The target was subunit 31 of Mediator, the complex that relays regulatory signals to RNA polymerase II; this version came from leotiomycete-type fungi (leotiomyceta). The binder was a nanobody, a single antibody domain that grips mainly through three loops, CDR1, CDR2 and CDR3.

The site posed a mixed chemical problem. Its helices offered greasy and aromatic side chains, which reward snug, water-excluding contact. Set among them were acidic glutamates and polar groups, which lose their water when covered and need charged or hydrogen-bonding partners in return. A good binder had to satisfy both.

All structures were modelled, and whether a replacement raised, lowered or preserved binding was also judged by computation, not measured.

Target sequence: MATEAADVKMDSPPAIPDDEPKYGGYSRFEIELEFVQSLANPFYLNHLASQKLLSQPAFIAYLAYLQYWSTPPYLKYLTYPGPTLKHLELLQTERFRTEIMSPDLVQALVEGGMKAAVDWHRE

Starting nanobody: QVQLAESGGGLVQPGGSLRLSCSASGGKFVFMQIGWYRQAPGKQRELVASIFGPPGGITNYADSVKGRFTISRDNVEKRVYLEMNNLKPEDTAVYYCNAFIKMEVYWGQGTQVTVSS

Here is the predicted structure of the unmutated complex.
């Protein structure tokens, strides 16, 4: 509604394009795009776990909200939609949020990410 | 390259207050996840507080500092603050600013906080 549209903290996806910069010169769309893409990095997921963010209800709710990147028209803006959306989906489970502290799981995800990064560098 | 600089440490009596500042340069500040860690002599470095950049400013605190410390961010001045109230001797440590951006971790040089009567 109008009040919800005025509050950039509401649980609806940003407009595309969102040309209203509100965060030090960047729009909510730009900031959320950068953040969701960082989830492709297994070291970053481990970092979030080490900061106890993956056990915070507000953060877990935010991860659920970010699933809008899996649908058009938002999906097409992801540089690495495979790893990004896979990790975002896994983060919806308590088991994964707990297990990402494990070096074995981090390494397994890194190996998948390294393959994607090698393909990226061939451009 | 991201560079971090802490300031605001010092000597304070129990029950007192301090405000730490971390300035960040060499990157796009609003995309940094920034946190404060501390390390007391003979102990491991531990997370004190962090602030997550997305809308709403999701914050997280160590249980030992909840209700006493407040982390905040100023995107215009490119600074993160740790406001520490009701300080206790066990808060004595070197406090470090840390940032995550572009798959990399950066640390500042640290600032000493000493709480002593």
């Amino acid at each position: 509604m109008a009040t919800e549209a005025a509050d950039v903290k509401m649980d609806s996806p940003p407009a595309i394009p969102d040309d209203e910069p509100k965060y030090g010169g960047y729009s909510r769309f730009e900031i959320e795009l950068e953040f969701v893409q960082s989830l492709a990095n297994p070291f970053y997921l481990n970092h979030l776990a080490s900061q106890k963010l993956l056990s915070q209800p507000a953060f877990i709710a935010y991860l659920a909200y970010l699933q809008y990147w899996s649908t058009p028209p938002y999906l097409k803006y992801l540089t690495y939609p495979g790893p990004t959306l896979k990790h975002l989906e896994l983060l919806q489970t308590e088991r994964f949020r707990t297990e990402i502290m494990s070096p074995d799981l981090v390494q397994a995800l890194v190996e998948g990410g390294m393959k994607a990064a090698v393909d990226w560098h061939r451009e | 390259q991201v560079q971090l600089a802490e300031s605001g440490g010092g000597l304070v009596q129990p029950g007192g207050s301090l405000r730490l500042s971390c300035s960040a340069s060499g990157g796009k500040f609003v995309f940094m996840q920034i946190g404060w860690y501390r390390q007391a002599p003979g102990k491991q470095r531990e997370l004190v507080a962090s602030i997550f950049g997305p809308p709403g400013g999701i914050t997280n605190y160590a249980d030992s500092v909840k209700g006493r410390f407040t982390i905040s961010r100023d995107n215009v001045e490119k600074r993160v603050y740790l406001e520490m109230n009701n300080l206790k001797p066990e808060d004595t440590a070197v406090y470090y600013c840390n940032a995550f951006i572009k798959m990399e971790v950066y640390w500042g040089q640290g600032t000493q906080v000493t709480v002593s009567s």

Residues were numbered sequentially along each chain, not by an antibody scheme. In the starting model, the binder's Phe52 (CDR2) lay against the target's Phe35 and Phe59, its Phe100 (CDR3) against Tyr44 and His47, and its Gln33 (CDR1) hydrogen-bonded to His47 and Gln51.

## Design 1: positions 53 and 56

With glycine 53 to proline and glycine 56 to tryptophan, both in CDR2, binding to the target was predicted to improve, and this became the best design so far. Gly56 had made no steady contact; Trp56 covered the target's Met10 and Tyr62. Position 53 stayed at the edge of Ile31. The new aromatic surface probably helped, though the pair was not separated.

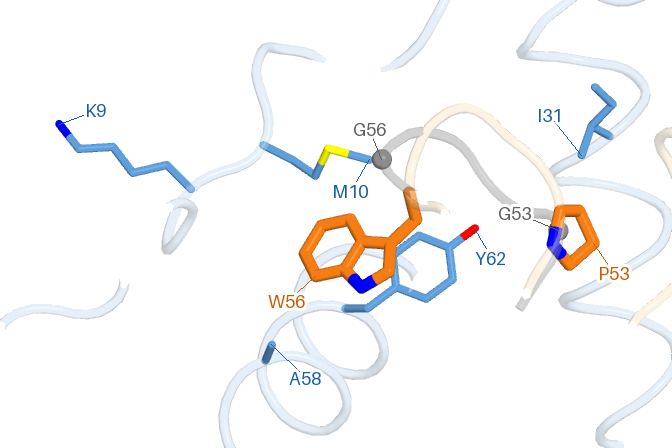
Glycine 56 to tryptophan and glycine 53 to proline, with the old side chains in gray, the new in orange, and target residues including Met10, Ile31 and Tyr62 in blue. In every panel, a dashed line is a polar contact in that particular model; only those that persist from model to model count as bonds in the text.

## Design 2: position 54

Once proline 54 became tryptophan, in CDR2, the interaction was predicted to weaken, and the best design so far was kept. Both side chains met the target's Tyr23, but with tryptophan the neighboring Pro55 lost Tyr23 and Phe31 lost Glu30. The larger ring may have crowded its neighbors.

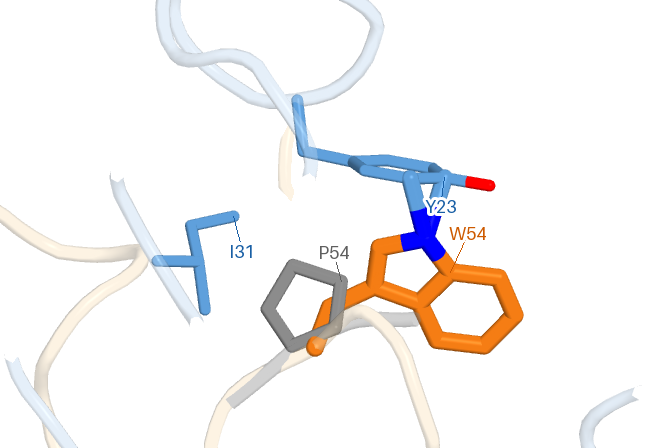
Proline 54 to tryptophan, near the target's Tyr23 and Ile31.

## Design 3: positions 30, 31 and 52

Looking at valine 30 to isoleucine, phenylalanine 31 to leucine and phenylalanine 52 to alanine, the predicted verdict was strongly unfavorable, so none was carried forward. Val30 and Phe31 (CDR1) had covered the target's Tyr26 and Ile31, while Phe52 filled a patch formed by Phe35, Leu48, Leu53 and Phe59. The new model was too uncertain to read contacts from. Alanine's small size may have left that patch underfilled, but the three were not tested apart.

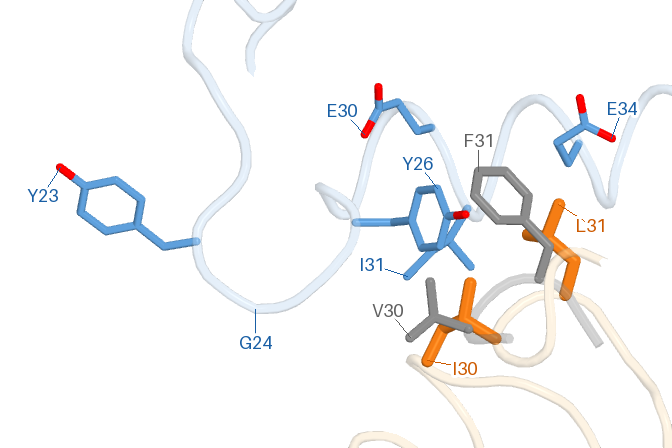
Phenylalanine 31 to leucine and valine 30 to isoleucine, near the target's Tyr26, Glu30, Ile31 and Glu34.

## Design 4: positions 28 and 52

With lysine 28 to leucine (CDR1) and phenylalanine 52 to tyrosine (CDR2), binding was predicted to be badly impaired, and the best design so far stood. Lys28 had rested on the target's Tyr26, and Phe52 on its greasy patch. No reliable new placement emerged. Tyrosine's added hydroxyl may have suited that patch poorly, but lysine's loss could equally have mattered.

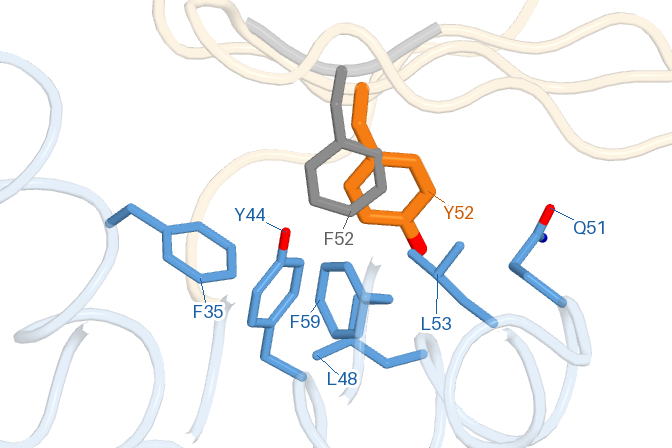
Phenylalanine 52 to tyrosine, near the target's Phe35, Leu48, Leu53 and Phe59.

## Design 5: position 52

Once phenylalanine 52 became leucine, the interaction was predicted to strengthen, and the replacement was carried forward. Leu52 kept the target's Phe35 and Phe59 but gave up Leu48 and Leu53, while the binder's Trp56 gained Ala61. Leucine stayed greasy in a greasy patch, which fits the result, but the contacts alone did not explain why it surpassed phenylalanine.

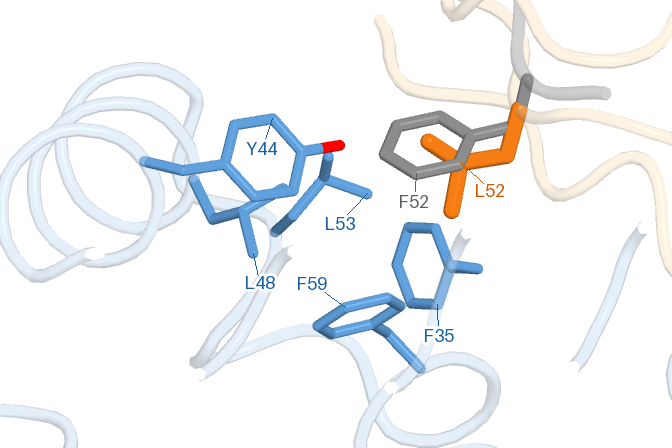
Phenylalanine 52 to leucine, near the target's Phe35, Leu48, Leu53 and Phe59.

## Design 6: position 33

Looking at glutamine 33 to aspartate, in CDR1, the predicted verdict was unfavorable, and glutamine was retained. Gln33 had hydrogen-bonded to the target's Tyr44, His47 and Gln51; Asp33 kept the first two but lost Gln51. Aspartate's shorter side chain probably cost that contact.

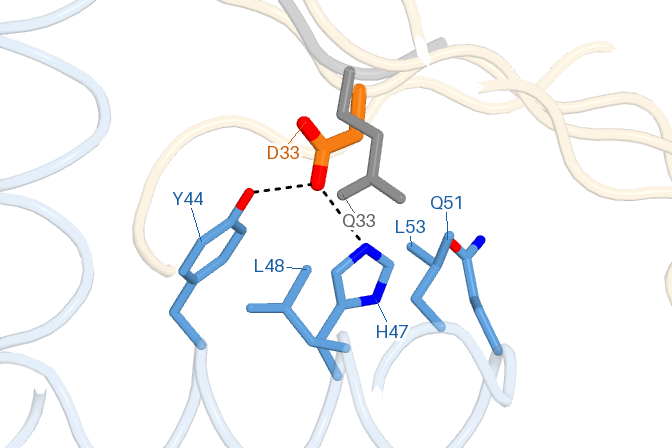
Glutamine 33 to aspartate, near the target's Tyr44, His47 and Gln51.

## Design 7: positions 30, 54 and 100

With valine 30 to isoleucine, proline 54 to leucine and phenylalanine 100 to glutamate, binding was predicted to be badly impaired, and the best design so far did not change. Before, Val30 had touched the target's Tyr23, Tyr26 and Ile31, Pro54 had touched Tyr23, and Phe100 had lain against Tyr44 and His47. The new interface could not be placed reliably, so neither the contacts nor the grouping showed which replacement did the harm.

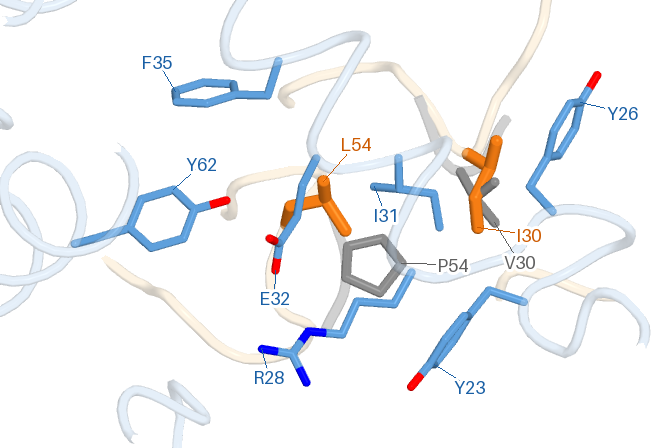
Valine 30 to isoleucine and proline 54 to leucine, near the target's Tyr23, Tyr26 and Ile31.

## Design 8: positions 31, 56 and 100

Once phenylalanine 31 became leucine, tryptophan 56 phenylalanine and phenylalanine 100 aspartate, the interaction was predicted to persist essentially unaltered; the best design so far was kept. Leu31 still covered the target's Tyr26, Ile31 and Glu34. Phe56 lost Ala61 but reached Val8 and Lys9. Asp100 exchanged aromatic contact with Tyr44 and His47 for hydrogen bonds to both. Gains and losses may have roughly balanced.

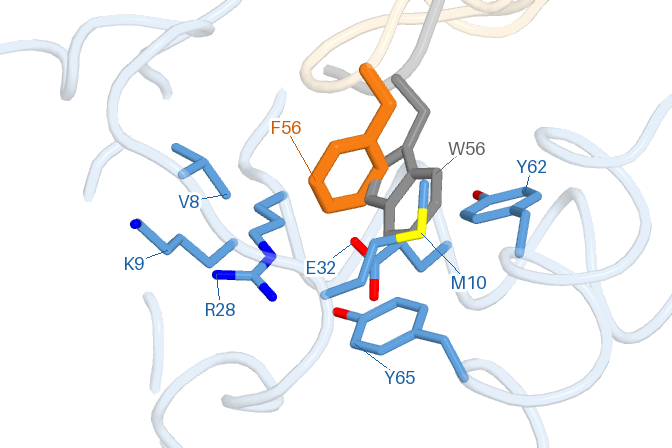
Tryptophan 56 to phenylalanine, near the target's Val8, Met10, Tyr62 and Tyr65.

## Design 9: position 105

Looking at valine 105 to glutamate, in CDR3, the predicted verdict was neutral, and valine was kept. Val105 had no steady contact with the target, and Glu105 came only marginally near His47. A side chain so peripheral probably had little to contribute either way.

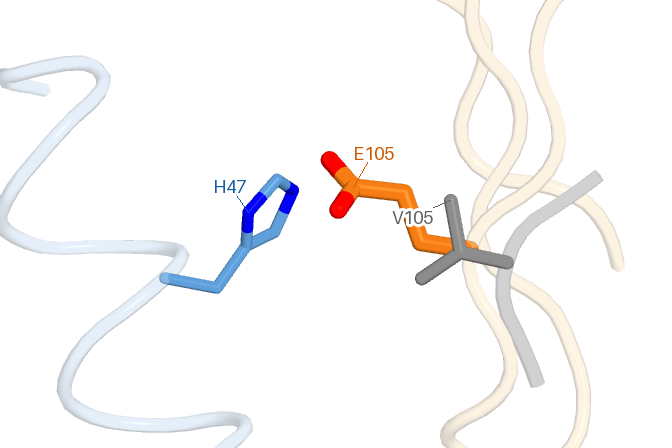
Valine 105 to glutamate, near the target's His47.

## Design 10: position 59

With threonine 59 to valine, in CDR2, binding was predicted to be preserved, and threonine was retained. Thr59 had made no steady contact; in the new model the backbone of residue 59 hydrogen-bonded to the target's Gln56. Because the backbone made that bond, the exchange of side chains probably mattered little.

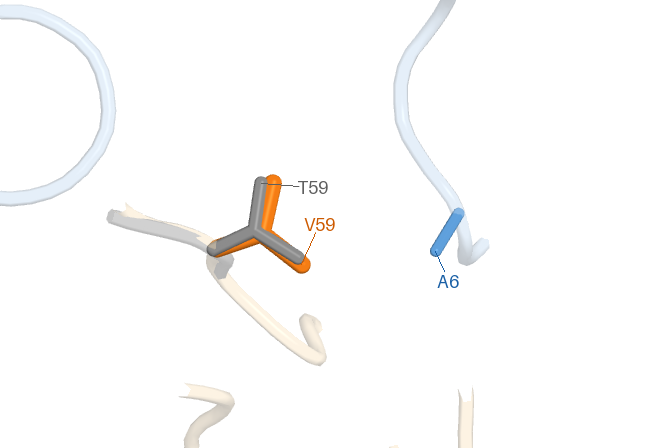
Threonine 59 to valine, near the target's Ala6.

## Design 11: positions 52, 102 and 103

Once leucine 52 became alanine, lysine 102 arginine and methionine 103 isoleucine, the interaction was predicted to weaken greatly, and all three were dropped. Leu52 had covered the target's Phe35 and Phe59; in CDR3, Lys102 had lain along Glu34 and Met103 against Asn41 and Phe43. No dependable new contacts could be read. Alanine's loss of greasy surface was a plausible contributor, not an isolated cause.

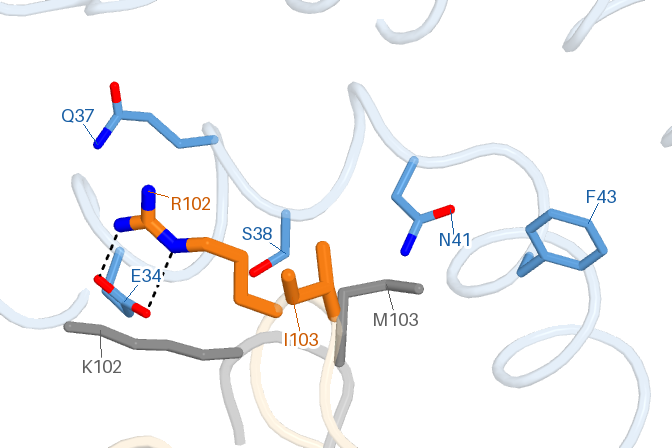
Lysine 102 to arginine and methionine 103 to isoleucine, near the target's Glu34, Asn41 and Phe43.

## Design 12: positions 29, 100 and 102

Looking at phenylalanine 29 to serine (CDR1), with phenylalanine 100 to histidine and lysine 102 to arginine (CDR3), the predicted verdict was favorable, and the trio formed the new best design so far. Residue 29 had no steady contact before or after. His100 kept the target's Tyr44 and His47 and added a hydrogen bond to His47. Arg102 formed a salt bridge with Glu34, while its backbone bonded to Ser38 and Asn41. The added polar and charged pairing probably helped, though credit could not be divided.

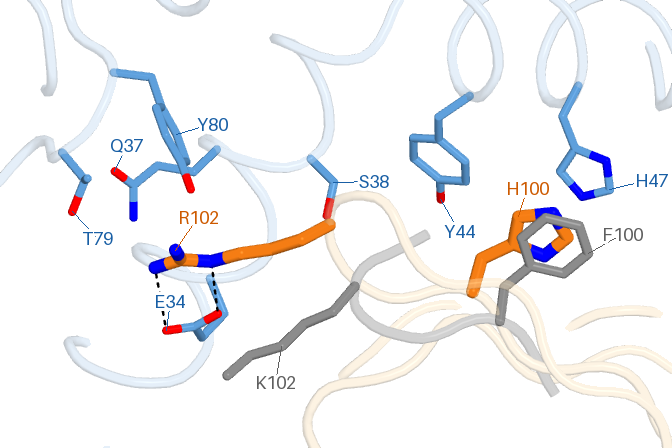
Lysine 102 to arginine and phenylalanine 100 to histidine, near the target's Glu34, Ser38, Tyr44 and His47.

## Design 13: positions 33 and 100

With glutamine 33 to aspartate and histidine 100 to leucine, binding was predicted to be badly impaired, and neither was kept. Asp33 held the target's Tyr44 but lost Gln51. Leu100 still covered Tyr44 and His47 but, having no polar group, lost the hydrogen bond to His47. Those two lost bonds were a likely part of the cost.

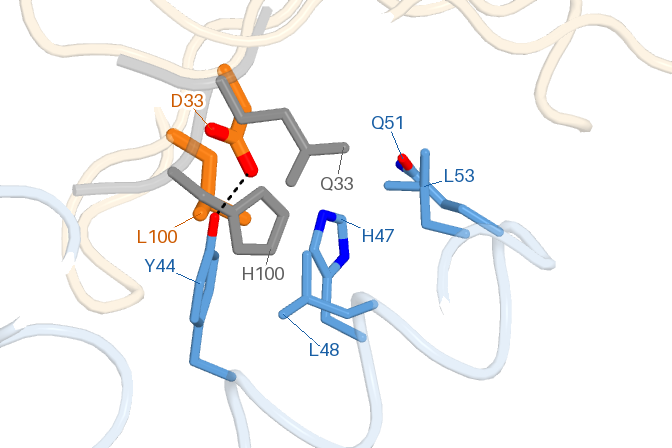
Glutamine 33 to aspartate and histidine 100 to leucine, near the target's Tyr44, His47 and Gln51.

## Design 14: position 33

Once glutamine 33 alone became aspartate, the interaction was predicted to weaken, and the best design so far was unchanged. Asp33 hydrogen-bonded to the target's Tyr44 and His47 but again not to Gln51, which pointed to the same missing reach as before. The drop was smaller than in the previous design, suggesting that leucine 100 had added harm there.

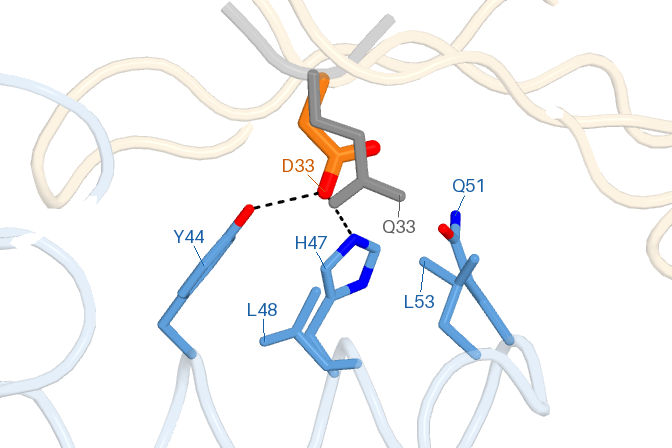
Glutamine 33 to aspartate on its own, near the target's Tyr44, His47 and Gln51.

## Design 15: position 54

Looking at proline 54 to isoleucine, the predicted verdict was neutral, and proline was retained. Pro54 had touched the target's Tyr23 and Ile31; Ile54 turned up against Phe35 and Tyr62 instead. One set of greasy contacts probably made up for the other.

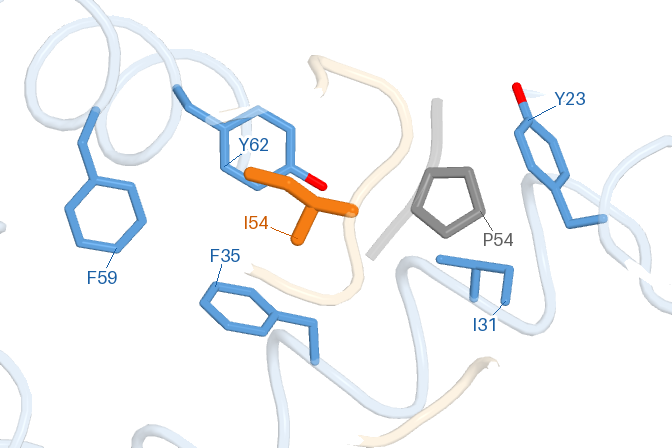
Proline 54 to isoleucine, near the target's Tyr23, Ile31, Phe35 and Tyr62.

## Design 16: positions 27, 31 and 50

With glycine 27 to asparagine, phenylalanine 31 to tyrosine (both CDR1) and serine 50 to glutamine (CDR2), binding was predicted to be badly impaired, and none was adopted. Tyr31 kept every contact of Phe31, Gln50 settled more firmly on the target's Gln51 and Leu53, and the backbone of Asn27 bonded to Tyr26. The binder's Lys78 lost its hydrogen bond to the backbone of Gly24, but the contacts did not convincingly explain so large a drop.

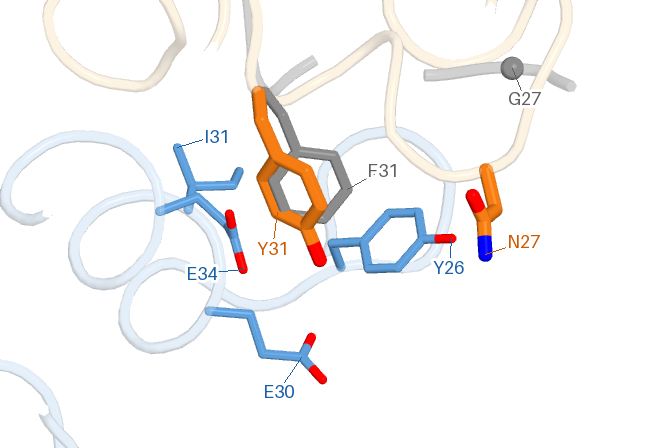
Phenylalanine 31 to tyrosine and glycine 27 to asparagine, near the target's Tyr26, Glu30, Ile31 and Glu34.

## Design 17: positions 55, 100 and 103

Once proline 55 became isoleucine, histidine 100 isoleucine and methionine 103 valine, the interaction was predicted to weaken, and the best design so far remained in place. Ile55 added the target's Ile31 and Glu32 to Tyr23 and Arg28. Ile100, however, lost the hydrogen bond to His47, and Val103 lost Ala40. The missing polar partner at position 100 may have contributed, but the three were not separated.

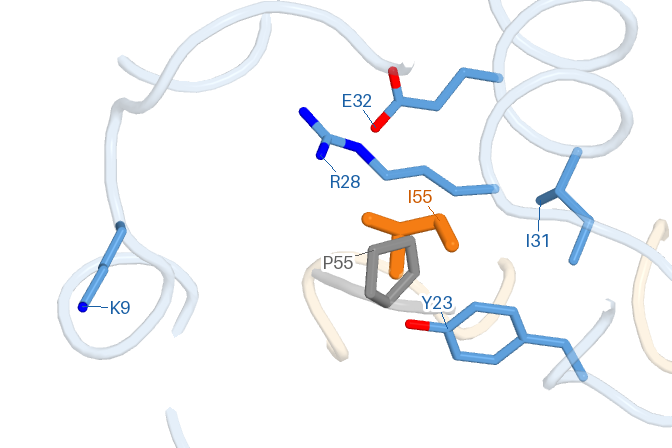
Proline 55 to isoleucine, near the target's Tyr23, Arg28, Ile31 and Glu32.

## The final design

The overall best was the design formed in the twelfth round. It carried Ser29, Leu52, Pro53, Trp56, His100 and Arg102, and was predicted to bind far better than the start.

Final sequence: QVQLAESGGGLVQPGGSLRLSCSASGGKSVFMQIGWYRQAPGKQRELVASILPPPWGITNYADSVKGRFTISRDNVEKRVYLEMNNLKPEDTAVYYCNAHIRMEVYWGQGTQVTVSS

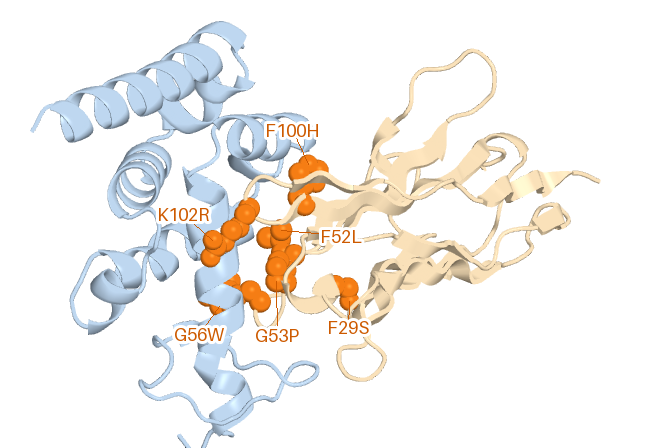
The whole final complex, with the target in pale blue, the binder in pale orange, and the side chains that differ from the start as orange spheres.

## What this target wants from a binder

The predictions favored a greasy CDR2. At position 52, leucine suited the patch around the target's Phe35 and Phe59; alanine and tyrosine appeared only in combinations with large predicted losses. Position 56 favored a broad aromatic over Met10 and Tyr62: tryptophan arrived in an improved pair, and phenylalanine was tolerated in a mixed design. At position 54, proline and isoleucine were predicted to be equivalent, while tryptophan was worse.

Polar partners had to fit their places. Glutamine at position 33 was the clearest case, since aspartate alone was predicted to be worse in two backgrounds, each time without the bond to Gln51. At position 100, histidine could both cover Tyr44 and His47 and hydrogen-bond; leucine, isoleucine and glutamate all occurred in weakened combinations, though aspartate was tolerated in one. A positive charge at position 102 suited Glu34, but arginine's own contribution was never isolated.

Positions 30, 31 and 103 lay in the interface, yet their replacements were always grouped, so their preferences remained open. The predictions advised against shrinking the greasy contact at 52, shortening the side chain at 33, or assuming that more contacts meant stronger binding.